Mutating an antibody Fv against a Neobacillus GDSL-type esterase/lipase

The binder covers a mostly helical surface, with adjoining loops, on a GDSL-type esterase/lipase family protein from Neobacillus. One helical stretch presents leucine, tyrosine, glutamate, asparagine and glutamine side chains, and a loop proline and outlying histidines extend the patch.

The target sequence is: MDQVQTAFSNNLQDISGRIHTLNPYATIIFLELYNPLPPSTQIYPLADKLLPKWNLKIYEVANQYPSSVVVETTKVINGKRLDNLSPDGVHPNSAGYTAISEQMILQLKHQYRKQAV

The starting Fv is: VH: EVQLQESGPSLVKPSQTLSLTCSVTGDSVTSQSWSWIRKFPGNKLEYMGYIFISGGTYYHPSLKSRISITRDTSKNQHYLQLSSVTTEDTATYYCANINGDYWGEGTLVTVSA VL: DIVLTQSPATLSVTPGDSVSLSCRASQSVGIRLHWYQQKSHESPRLLIKYASALQSGIPSRFSGSGSGTDFTLSINSVETEDFGMYFCQQNYSLPQTFGGGTKLEIK

Backbone model:
């Protein structure tokens, strides 16, 4: 598990670094990994334990880049918001993608207001 | 492992420029973003500013007119300069990586006539 | 700037007691809230990152919880080496900020 998380972190850092080299002014938008499972689901405790560890790596990489944003998808896509999930119980439906977009816009507005002066 | 060490004068006179060096070993100074933090008497901690992987900087708004953070890749060091110091700048100064897992030992700088 | 308010300012306890330290943010910081310990004459040591993730090498008696604006650091069965200052810190927005600290001292 640690070896895979380290590889994930290194790859994410490499990708972010390549983007930054191509355009140092680019806003890099990261998305949280979400747990779509209802809390009553048998495997929910395993997913709930593991996903925060992966999201932590995302946040640590993003913190290296002042123009980056980590969209808080876990607020709007989760097993308590089935109205935002498609029938497969994993992917967002139209309302779910709208919710992600609204969250993203909110966080981008906050980011650019801080950078304006 | 990554290790950080601050160096510079322990006593600076008012109106002078405080200059500190952070020496980085175990990683390249360009592979992470770095921060300078100070701890005032009374246990108040303040981030002073940052130098990011890109070489870009961000400075605390209250210090913006008198702070400079730079780096030298050949020496694997980054630097803090704070001009026009007063006794209110008396603090322990630390360098750290931006995620906060590595800190220098800190250096007490006293600003006194 | 995001203001972090820590309470109590001082907590006097006997080794073996369990304690909770509070940090309240002036606006939501999501989970981007971290806890540091600083003992006399030492550098800050990262204990908990991203609200609840225990940093490598930190004893399991330390734990963190919360999100948004209200956060708690818990120490289960305080040991003598735990006395010192505790700071919360946010990296949600620049400038990053620390709370005013809680002093954990022996009763």
């Amino acid at each position: 598990m640690d070896q895979v998380q380290t590889a994930f972190s290194n790859n994410l850092q490499d990708i972010s670094g390549r983007i930054h080299t191509l355009n140092p002014y680019a806003t890099i938008i990261f998305l949280e990994l979400y747990n779509p499972l209802p809390p009553s689901t048998q495997i929910y405790p395993l997913a709930d334990k593991l996903l925060p560890k992966w999201n932590l790596k995302i946040y640590e990489v993003a913190n290296q880049y002042p123009s980056s944003v980590v969209v808080e998808t876990t607020k709007v896509i989760n097993g308590k918001r089935l109205d935002n999930l498609s029938p497969d119980g994993v992917h967002p439906n139209s309302a779910g993608y709208t919710a992600i977009s609204e969250q993203m816009i909110l966080q981008l507005k906050h980011q650019y207001r801080k950078q304006a002066v | 492992e990554v290790q950080l060490q601050e160096s510079g004068p322990s006593l600076v006179k008012p109106s002078q420029t405080l200059s500190l060096t952070c020496s980085v070993t175990g990683d390249s100074v360009t592979s992470q973003s770095w921060s300078w933090i100070r701890k005032f008497p009374g246990n108040k901690l303040e981030y002073m500013g940052y130098i990011f992987i890109s070489g870009g900087t961000y400075y605390h708004p209250s210090l913006k007119s008198r702070i400079s953070i730079t780096r030298d890749t050949s020496k694997n060091q980054h630097y803090l300069q704070l001009s026009s110091v007063t006794t209110e700048d008396t603090a322990t100064y630390y360098c750290a990586n931006i995620n906060g897992d590595y800190w220098g030992e800190g250096t007490l700088v006293t600003v006194s006539a | 700037d995001i203001v972090l308010t820590q309470s109590p300012a001082t907590l006097s306890v006997t080794p073996g007691d369990s304690v909770s330290l509070s940090c309240r943010a002036s606006q939501s910081v999501g989970i981007r809230l971290h806890w540091y310990q600083q003992k006399s004459h030492e550098s800050p040591r990262l204990l908990i990152k991203y609200a609840s993730a225990l940093q490598s090498g930190i004893p399991s008696r330390f734990s963190g919880s919360g999100s948004g604006t209200d956060f708690t650091l818990s120490i289960n069965s305080v040991e003598t080496e735990d006395f010192g200052m505790y700071f919360c810190q946010q990296n949600y927005s620049l400038p990053q900020t620390f709370g005013g600290g809680t002093k954990l001292e022996i009763k």

All structures and mutation effects described here are inferred by computation, not measured. Numbering runs sequentially along each chain and follows no antibody scheme. Binder residues are labelled VH or VL, and residues without a chain label belong to the target. Each variant is made from, and compared with, the best design so far, called the parent.

1. The first variant is VH Ile53→Asn/VL Arg32→Thr/VL Tyr50→Met. In the parent, VH Ile53 rests against target Gln64, VL Arg32 against Tyr59, and VL Tyr50 across Leu56, Tyr59 and Glu60. With these mutations in place, predicted binding is much weaker than for the parent. The variant cannot be placed reliably on the target. Losing the aromatic ring and other packing surface along the helix is a plausible cause, but no single mutation can be blamed.

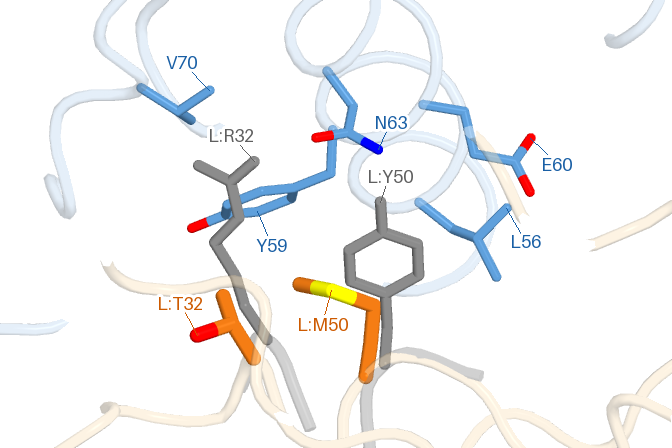
VL Tyr50→Met/VL Arg32→Thr, laid onto the parent's pose near target Leu56, Tyr59 and Glu60, with old side chains gray, new ones orange and target residues blue. Each close-up shows one of several predicted models, with close polar atoms joined by dashes; the text counts only contacts that most of the models share.

2. VL Asn91→Gly/VL Tyr92→Trp changes CDR-L3, where the asparagine grazes target Asn63 and the tyrosine lies against His110. Predicted binding strength for this variant seems level with the parent, which is retained. VL Trp92 still meets His110 and adds a backbone hydrogen bond to Lys114. VL Gly91 makes no consistent contact, and VH Ile98 loses its packing and backbone hydrogen bond with Asn63. The gains and losses may cancel.

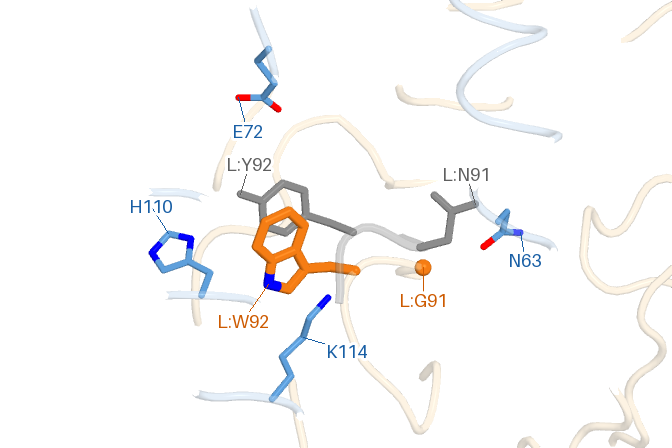
VL Tyr92→Trp/VL Asn91→Gly, with target Asn63, His110 and Lys114.

3. In VH Asn99→Lys/VL Asn91→His, the CDR-H3 asparagine being replaced packs against target Glu60 and hydrogen-bonds to its backbone and to Asn63, while VL Asn91 only brushes Asn63. This variant probably binds far worse, according to the prediction. VH Lys99 lies against Gln64 instead, and VH Ser33 loses its hydrogen bonds to that residue. VL His91 gains hydrogen bonds to Asn63, and new packing forms on Asn63 and Pro66. These gains apparently cannot replace the lost polar contacts, which a short amide may be better shaped to make than a long lysine.

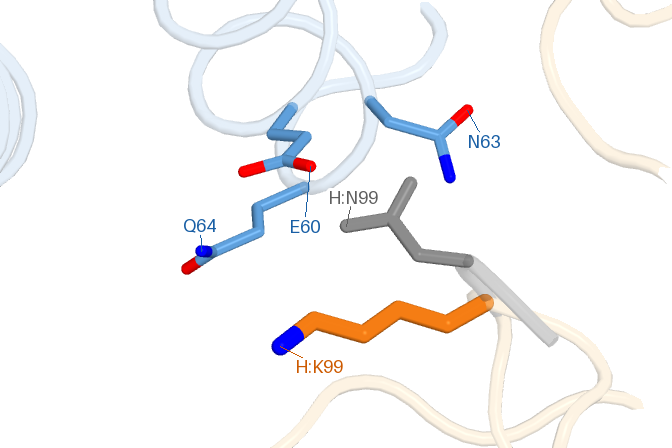
VH Asn99→Lys, with target Glu60, Asn63 and Gln64.

4. VH Phe52→Leu/VL Tyr92→Leu replaces aromatic rings that sit on target Pro66 and His110, respectively. The mutant is expected to bind much less avidly than the parent. No dependable pose emerges, so its contacts are unknown. A branched leucine may cover the flat histidine ring less well than tyrosine does, although this pairing does not isolate that effect.

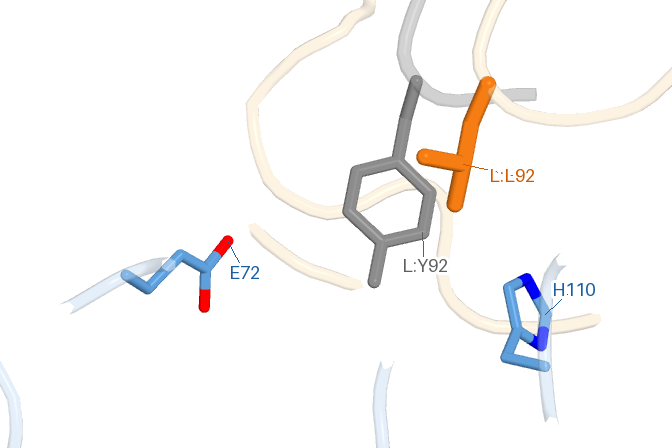
VL Tyr92→Leu, with target Glu72 and His110.

5. VL Arg32→Lys/VL Asn91→Asp alters the arginine lying on target Tyr59 and the asparagine at the edge of Asn63. Applied to this binder, the pair is predicted to be detrimental to binding. VL Asp91 hydrogen-bonds to Asn63, but neither VL Lys32 nor VL Ile31 holds on to Tyr59. VH Ser54 leaves His20, VH Ile98 loses its backbone bond to Asn63, and VH Asp101 comes close to the like-charged Glu60. Reduced packing and charge repulsion may both contribute.

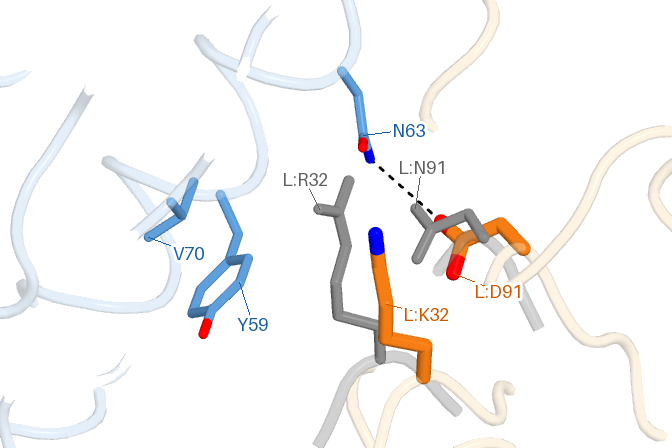
VL Arg32→Lys/VL Asn91→Asp, with target Tyr59, Asn63 and Val70.

6. VH Ile53→Met/VL Tyr92→Phe/VL Gln96→Thr changes residues that respectively pack against target Gln64, pack against His110 and lightly touch Asn63. Set against the parent, this variant's computed binding is judged far worse. Its placement is too uncertain for contacts to explain the result. The mutations remove a branch, a hydroxyl and an amide at separate sites, and any of these could matter.

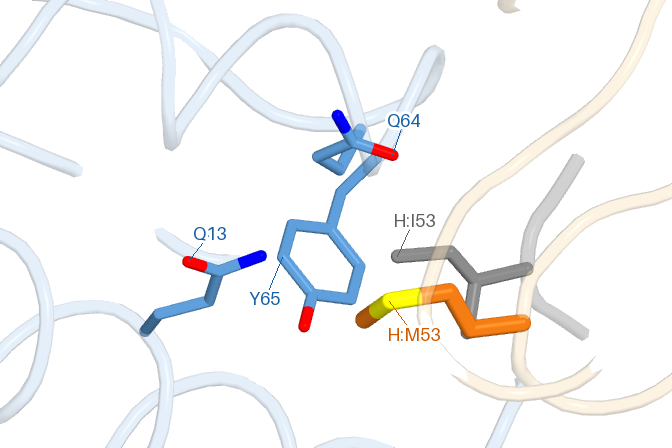
VH Ile53→Met, with target Gln13, Gln64 and Tyr65.

7. VH Asn99→Thr/VL Arg32→Glu replaces the amide bonded to target Glu60 and Asn63, and the arginine on Tyr59. With both in place, modelled binding is much weaker than for the parent. The prediction settles on no clear arrangement. Threonine may be too short to reproduce the asparagine's hydrogen bonds, and a new glutamate may be unwelcome near a helix that already carries Glu60.

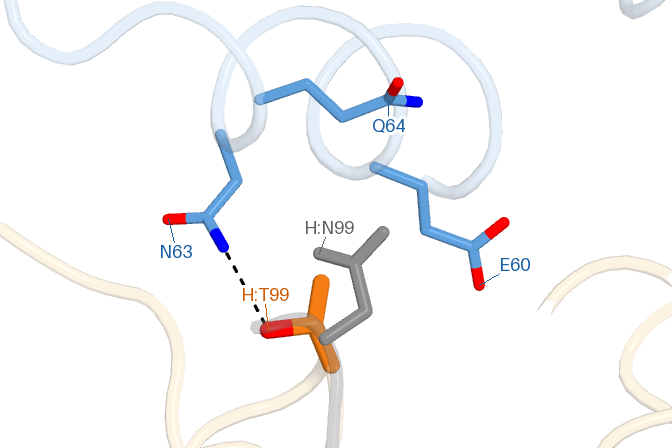
VH Asn99→Thr, with target Glu60, Asn63 and Gln64.

8. In VH Phe52→Met/VH Ser54→Trp/VL Gln96→Glu, the original residues contact target Pro66, His20 and, faintly, Asn63. Predicted binding strength seems lower than for the parent. VH Met52 stays on Pro66, joined by VH Tyr50, and VH Trp54 both packs against and hydrogen-bonds to His20. VL Glu96 remains marginal to Asn63, while VH Ile98 stops packing there. The contacts do not clearly explain the decline, though a poorly paired carboxylate at the interface could be costly.

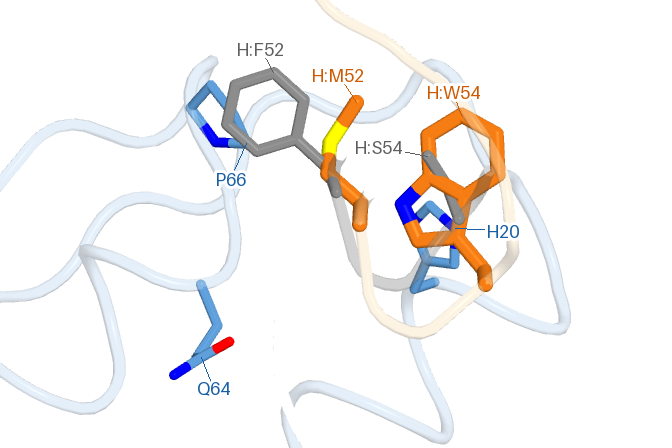
VH Ser54→Trp/VH Phe52→Met, with target His20, Gln64 and Pro66.

9. VL Tyr50→Trp enlarges the CDR-L2 ring that spans target Leu56, Tyr59 and Glu60. As modelled, the variant probably binds worse. Tryptophan covers the same residues, while VH Ile98 loses its backbone hydrogen bond to Asn63. That bond need not be the cause, but its loss suggests that the bulkier ring disturbs the fit against the helix without reaching any new partner.

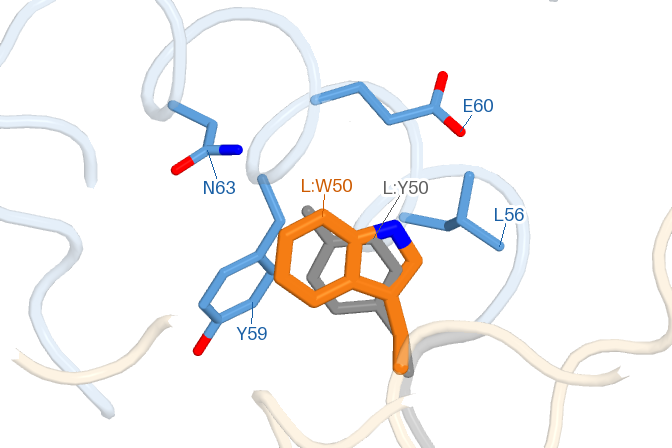
VL Tyr50→Trp, with target Leu56, Tyr59, Glu60 and Asn63.

10. VH Asn99→His/VL Gly30→Asn changes the asparagine that bridges target Glu60 and Asn63, along with a glycine that skims Glu72. By prediction, the mutant should bind far less avidly than the parent. It has no trustworthy pose. Lysine, threonine and histidine at VH 99 have now each accompanied a large drop, which points to a need for asparagine, although each came with another mutation.

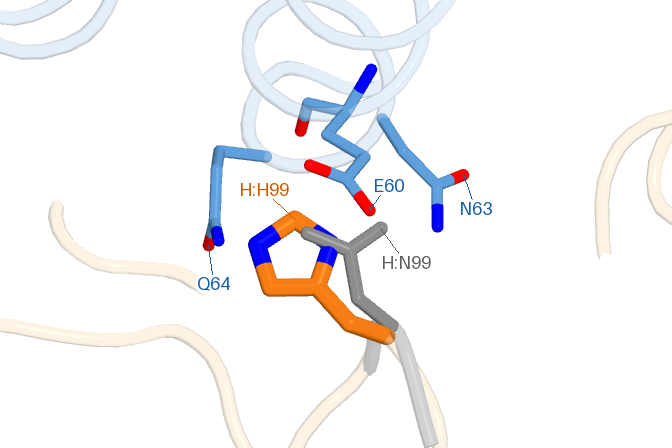
VH Asn99→His, laid onto the parent's pose beside target Glu60, Asn63 and Gln64.

11. VH Ile53→Trp puts a large aromatic side chain where isoleucine meets target Gln64. Applied to this binder, it is predicted to be roughly neutral for binding, and the parent stays. The pose shifts: VH Trp53 lies on Gly17 and His20, VH Phe52 reaches His20, and VH Tyr50 and VH Ile98 reach Pro66. VH Ser33 gives up its hydrogen bonds to Gln64. The added packing seems to offset those lost bonds.

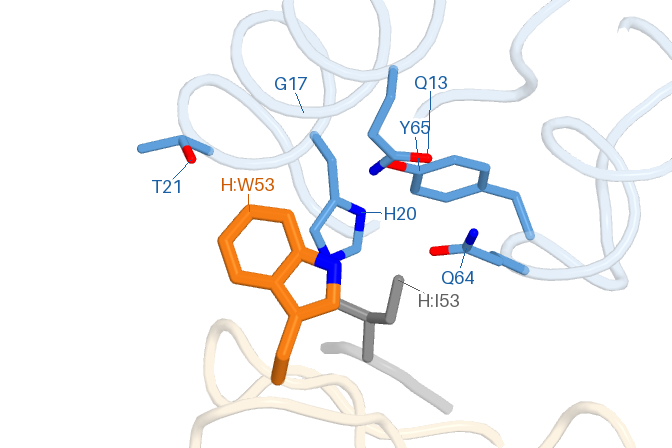
VH Ile53→Trp, with target Gly17, His20 and Gln64.

12. VH Ser54→Arg/VL Gly30→Gln/VL Asn91→Asp replaces a serine against target His20 and residues in glancing contact with Glu72 and Asn63. Compared with the parent, the variant's predicted binding is judged much worse. There is no reliable complex from which to read a cause. Both variants containing VL Asp91 fare poorly, hinting that acid is unsuitable there, but the long, positive arginine could also fit badly beside His20.

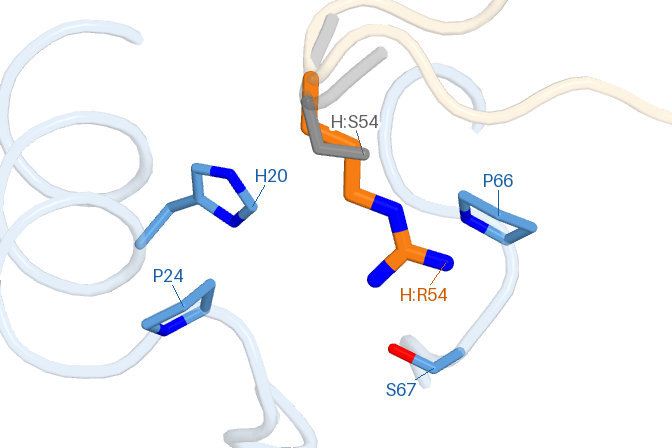
VH Ser54→Arg, with target His20, Pro24 and Pro66.

13. VH Ile98→Met changes a CDR-H3 residue that packs against target Asn63 and Gln64 and bonds to Asn63 through its backbone. With methionine in place, computed binding is about the same as for the parent, so the mutation is not carried forward. VH Met98 keeps the packing and hydrogen bond with Asn63 but leaves Gln64. Another hydrophobic side chain of similar size appears to serve equally well.

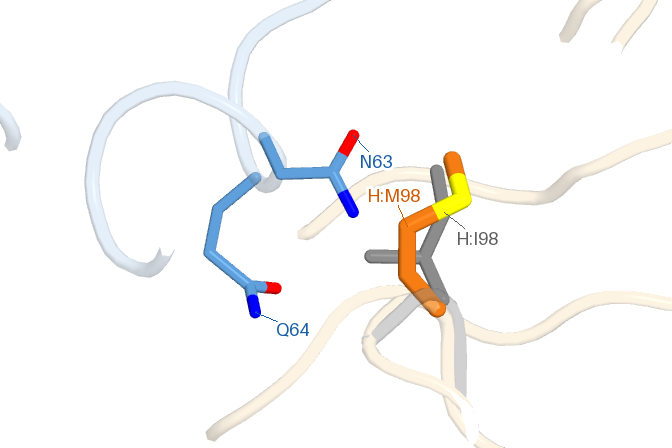
VH Ile98→Met, with target Asn63 and Gln64.

14. VH Ser54→Asp/VL Arg32→Lys alters the residues resting on target His20 and Tyr59. Predicted binding strength seems higher than for the parent, and this variant becomes the new parent. Each replacement keeps its predecessor's partner, while VL Ile31 leaves Tyr59 and VH Ile98 loses its backbone bond to Asn63. The contacts alone do not explain the gain. A carboxylate could interact favorably with histidine, and VL Lys32 also appeared in the poorer variant 5, so the aspartate is a plausible contributor, though it is not tested alone.

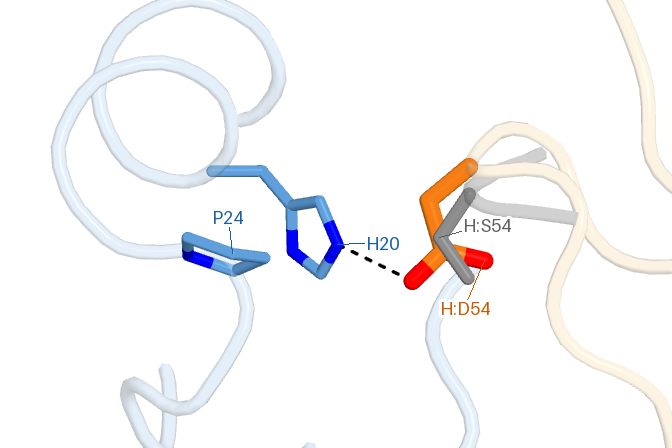
VH Ser54→Asp, with target His20 and Pro24.

15. VH Phe52→Val/VL Asn91→Leu/VL Gln96→Lys is made in a parent where the phenylalanine lies on target Pro66, the asparagine now hydrogen-bonds to Asn63, and the glutamine just reaches Asn63. The prediction is that this variant probably binds better, and all three mutations are carried forward. VL Lys96 takes over hydrogen bonding to Asn63, which VL Leu91 hardly contacts. VH Val52 packs against Gln64 and Tyr65, and VH Ile53 trades Tyr65 for Gln13. VH Tyr50 packs against Gln64 and bonds to its backbone, while VH Ser33 keeps only its side-chain bond there. The smaller valine may let CDR-H2 settle differently while lysine supplies a longer-reaching donor, but their shares cannot be separated.

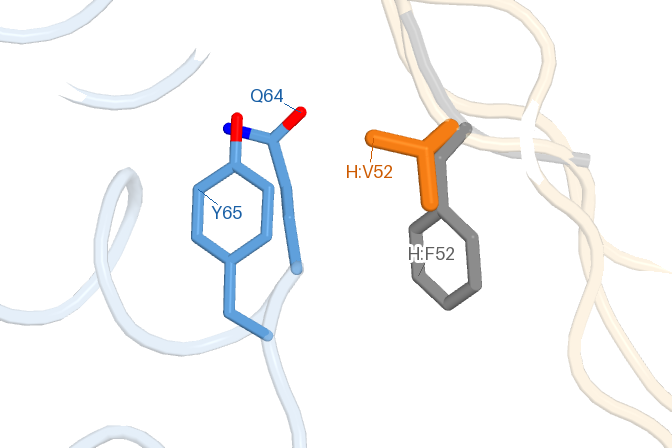
VH Phe52→Val, with the old binder laid onto the new pose beside target Gln64 and Tyr65.

16. VH Gly56→Ile adds a side chain at a CDR-H2 position with no persistent target contact. The mutant is expected to bind more avidly than the parent, and it is kept. VH Ile56 packs against His20 and Pro24, and VH Val52 exchanges Tyr65 for His20. Here the gain belongs to a single mutation, most likely because the branched hydrocarbon covers ring surfaces that glycine cannot reach.

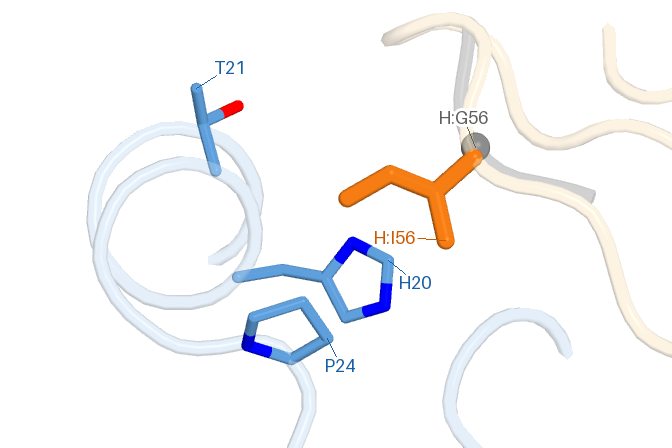
VH Gly56→Ile, with target His20, Thr21 and Pro24.

Variant 16 is the best design overall and is predicted to bind far better than the starting Fv. It carries VH Phe52→Val/Ser54→Asp/Gly56→Ile and VL Arg32→Lys/Asn91→Leu/Gln96→Lys.

Its sequence is: VH: EVQLQESGPSLVKPSQTLSLTCSVTGDSVTSQSWSWIRKFPGNKLEYMGYIVIDGITYYHPSLKSRISITRDTSKNQHYLQLSSVTTEDTATYYCANINGDYWGEGTLVTVSA VL: DIVLTQSPATLSVTPGDSVSLSCRASQSVGIKLHWYQQKSHESPRLLIKYASALQSGIPSRFSGSGSGTDFTLSINSVETEDFGMYFCQQLYSLPKTFGGGTKLEIK

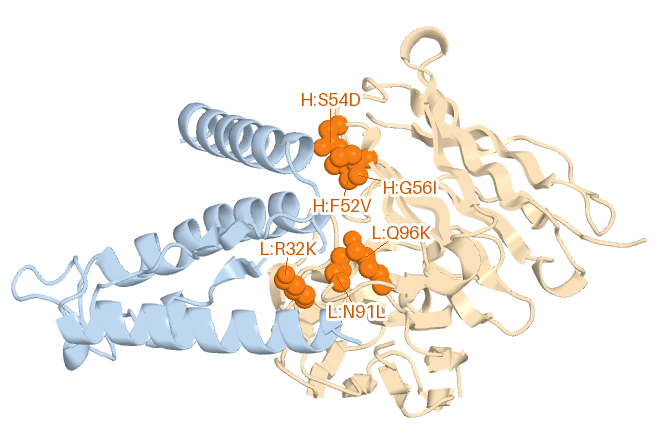
The whole final complex, with the target pale blue, the binder pale orange and side chains that differ from the start shown as orange spheres.

On this target, the predictions favor a hydrogen-bonded center flanked by packing against rings. At the center, target Asn63 takes hydrogen bonds from the short amide of VH Asn99 and the amine of VL Lys96, with a hydrophobic side chain at VH 98 alongside. Gln64 bonds to VH Ser33 and VH Tyr50. Further along the helix, VL Lys49 supplies a positive partner for Glu60, VL Tyr50 covers Leu56 and Tyr59, and VL Ile31 and VL Lys32 also meet Tyr59.

Around target His20, the favored combination is a compact valine at VH 52, an aspartate at VH 54 that hydrogen-bonds to His20 and Thr21 in the final model, and an isoleucine at VH 56 that extends to Pro24. VH Tyr58 contacts His20 and shares Pro66 with VL Leu94. On the other flank, tyrosine at VL 92 engages His110 and Lys114, and tryptophan appears tolerable there.

The predictions disfavor enlarging VL Tyr50 to tryptophan. Less certainly, because the evidence comes from combined mutations, they also disfavor replacing VH Asn99, putting leucine or phenylalanine at VL 92, and placing acidic residues at VL 32, 91 or 96, facing the helix that carries Glu60.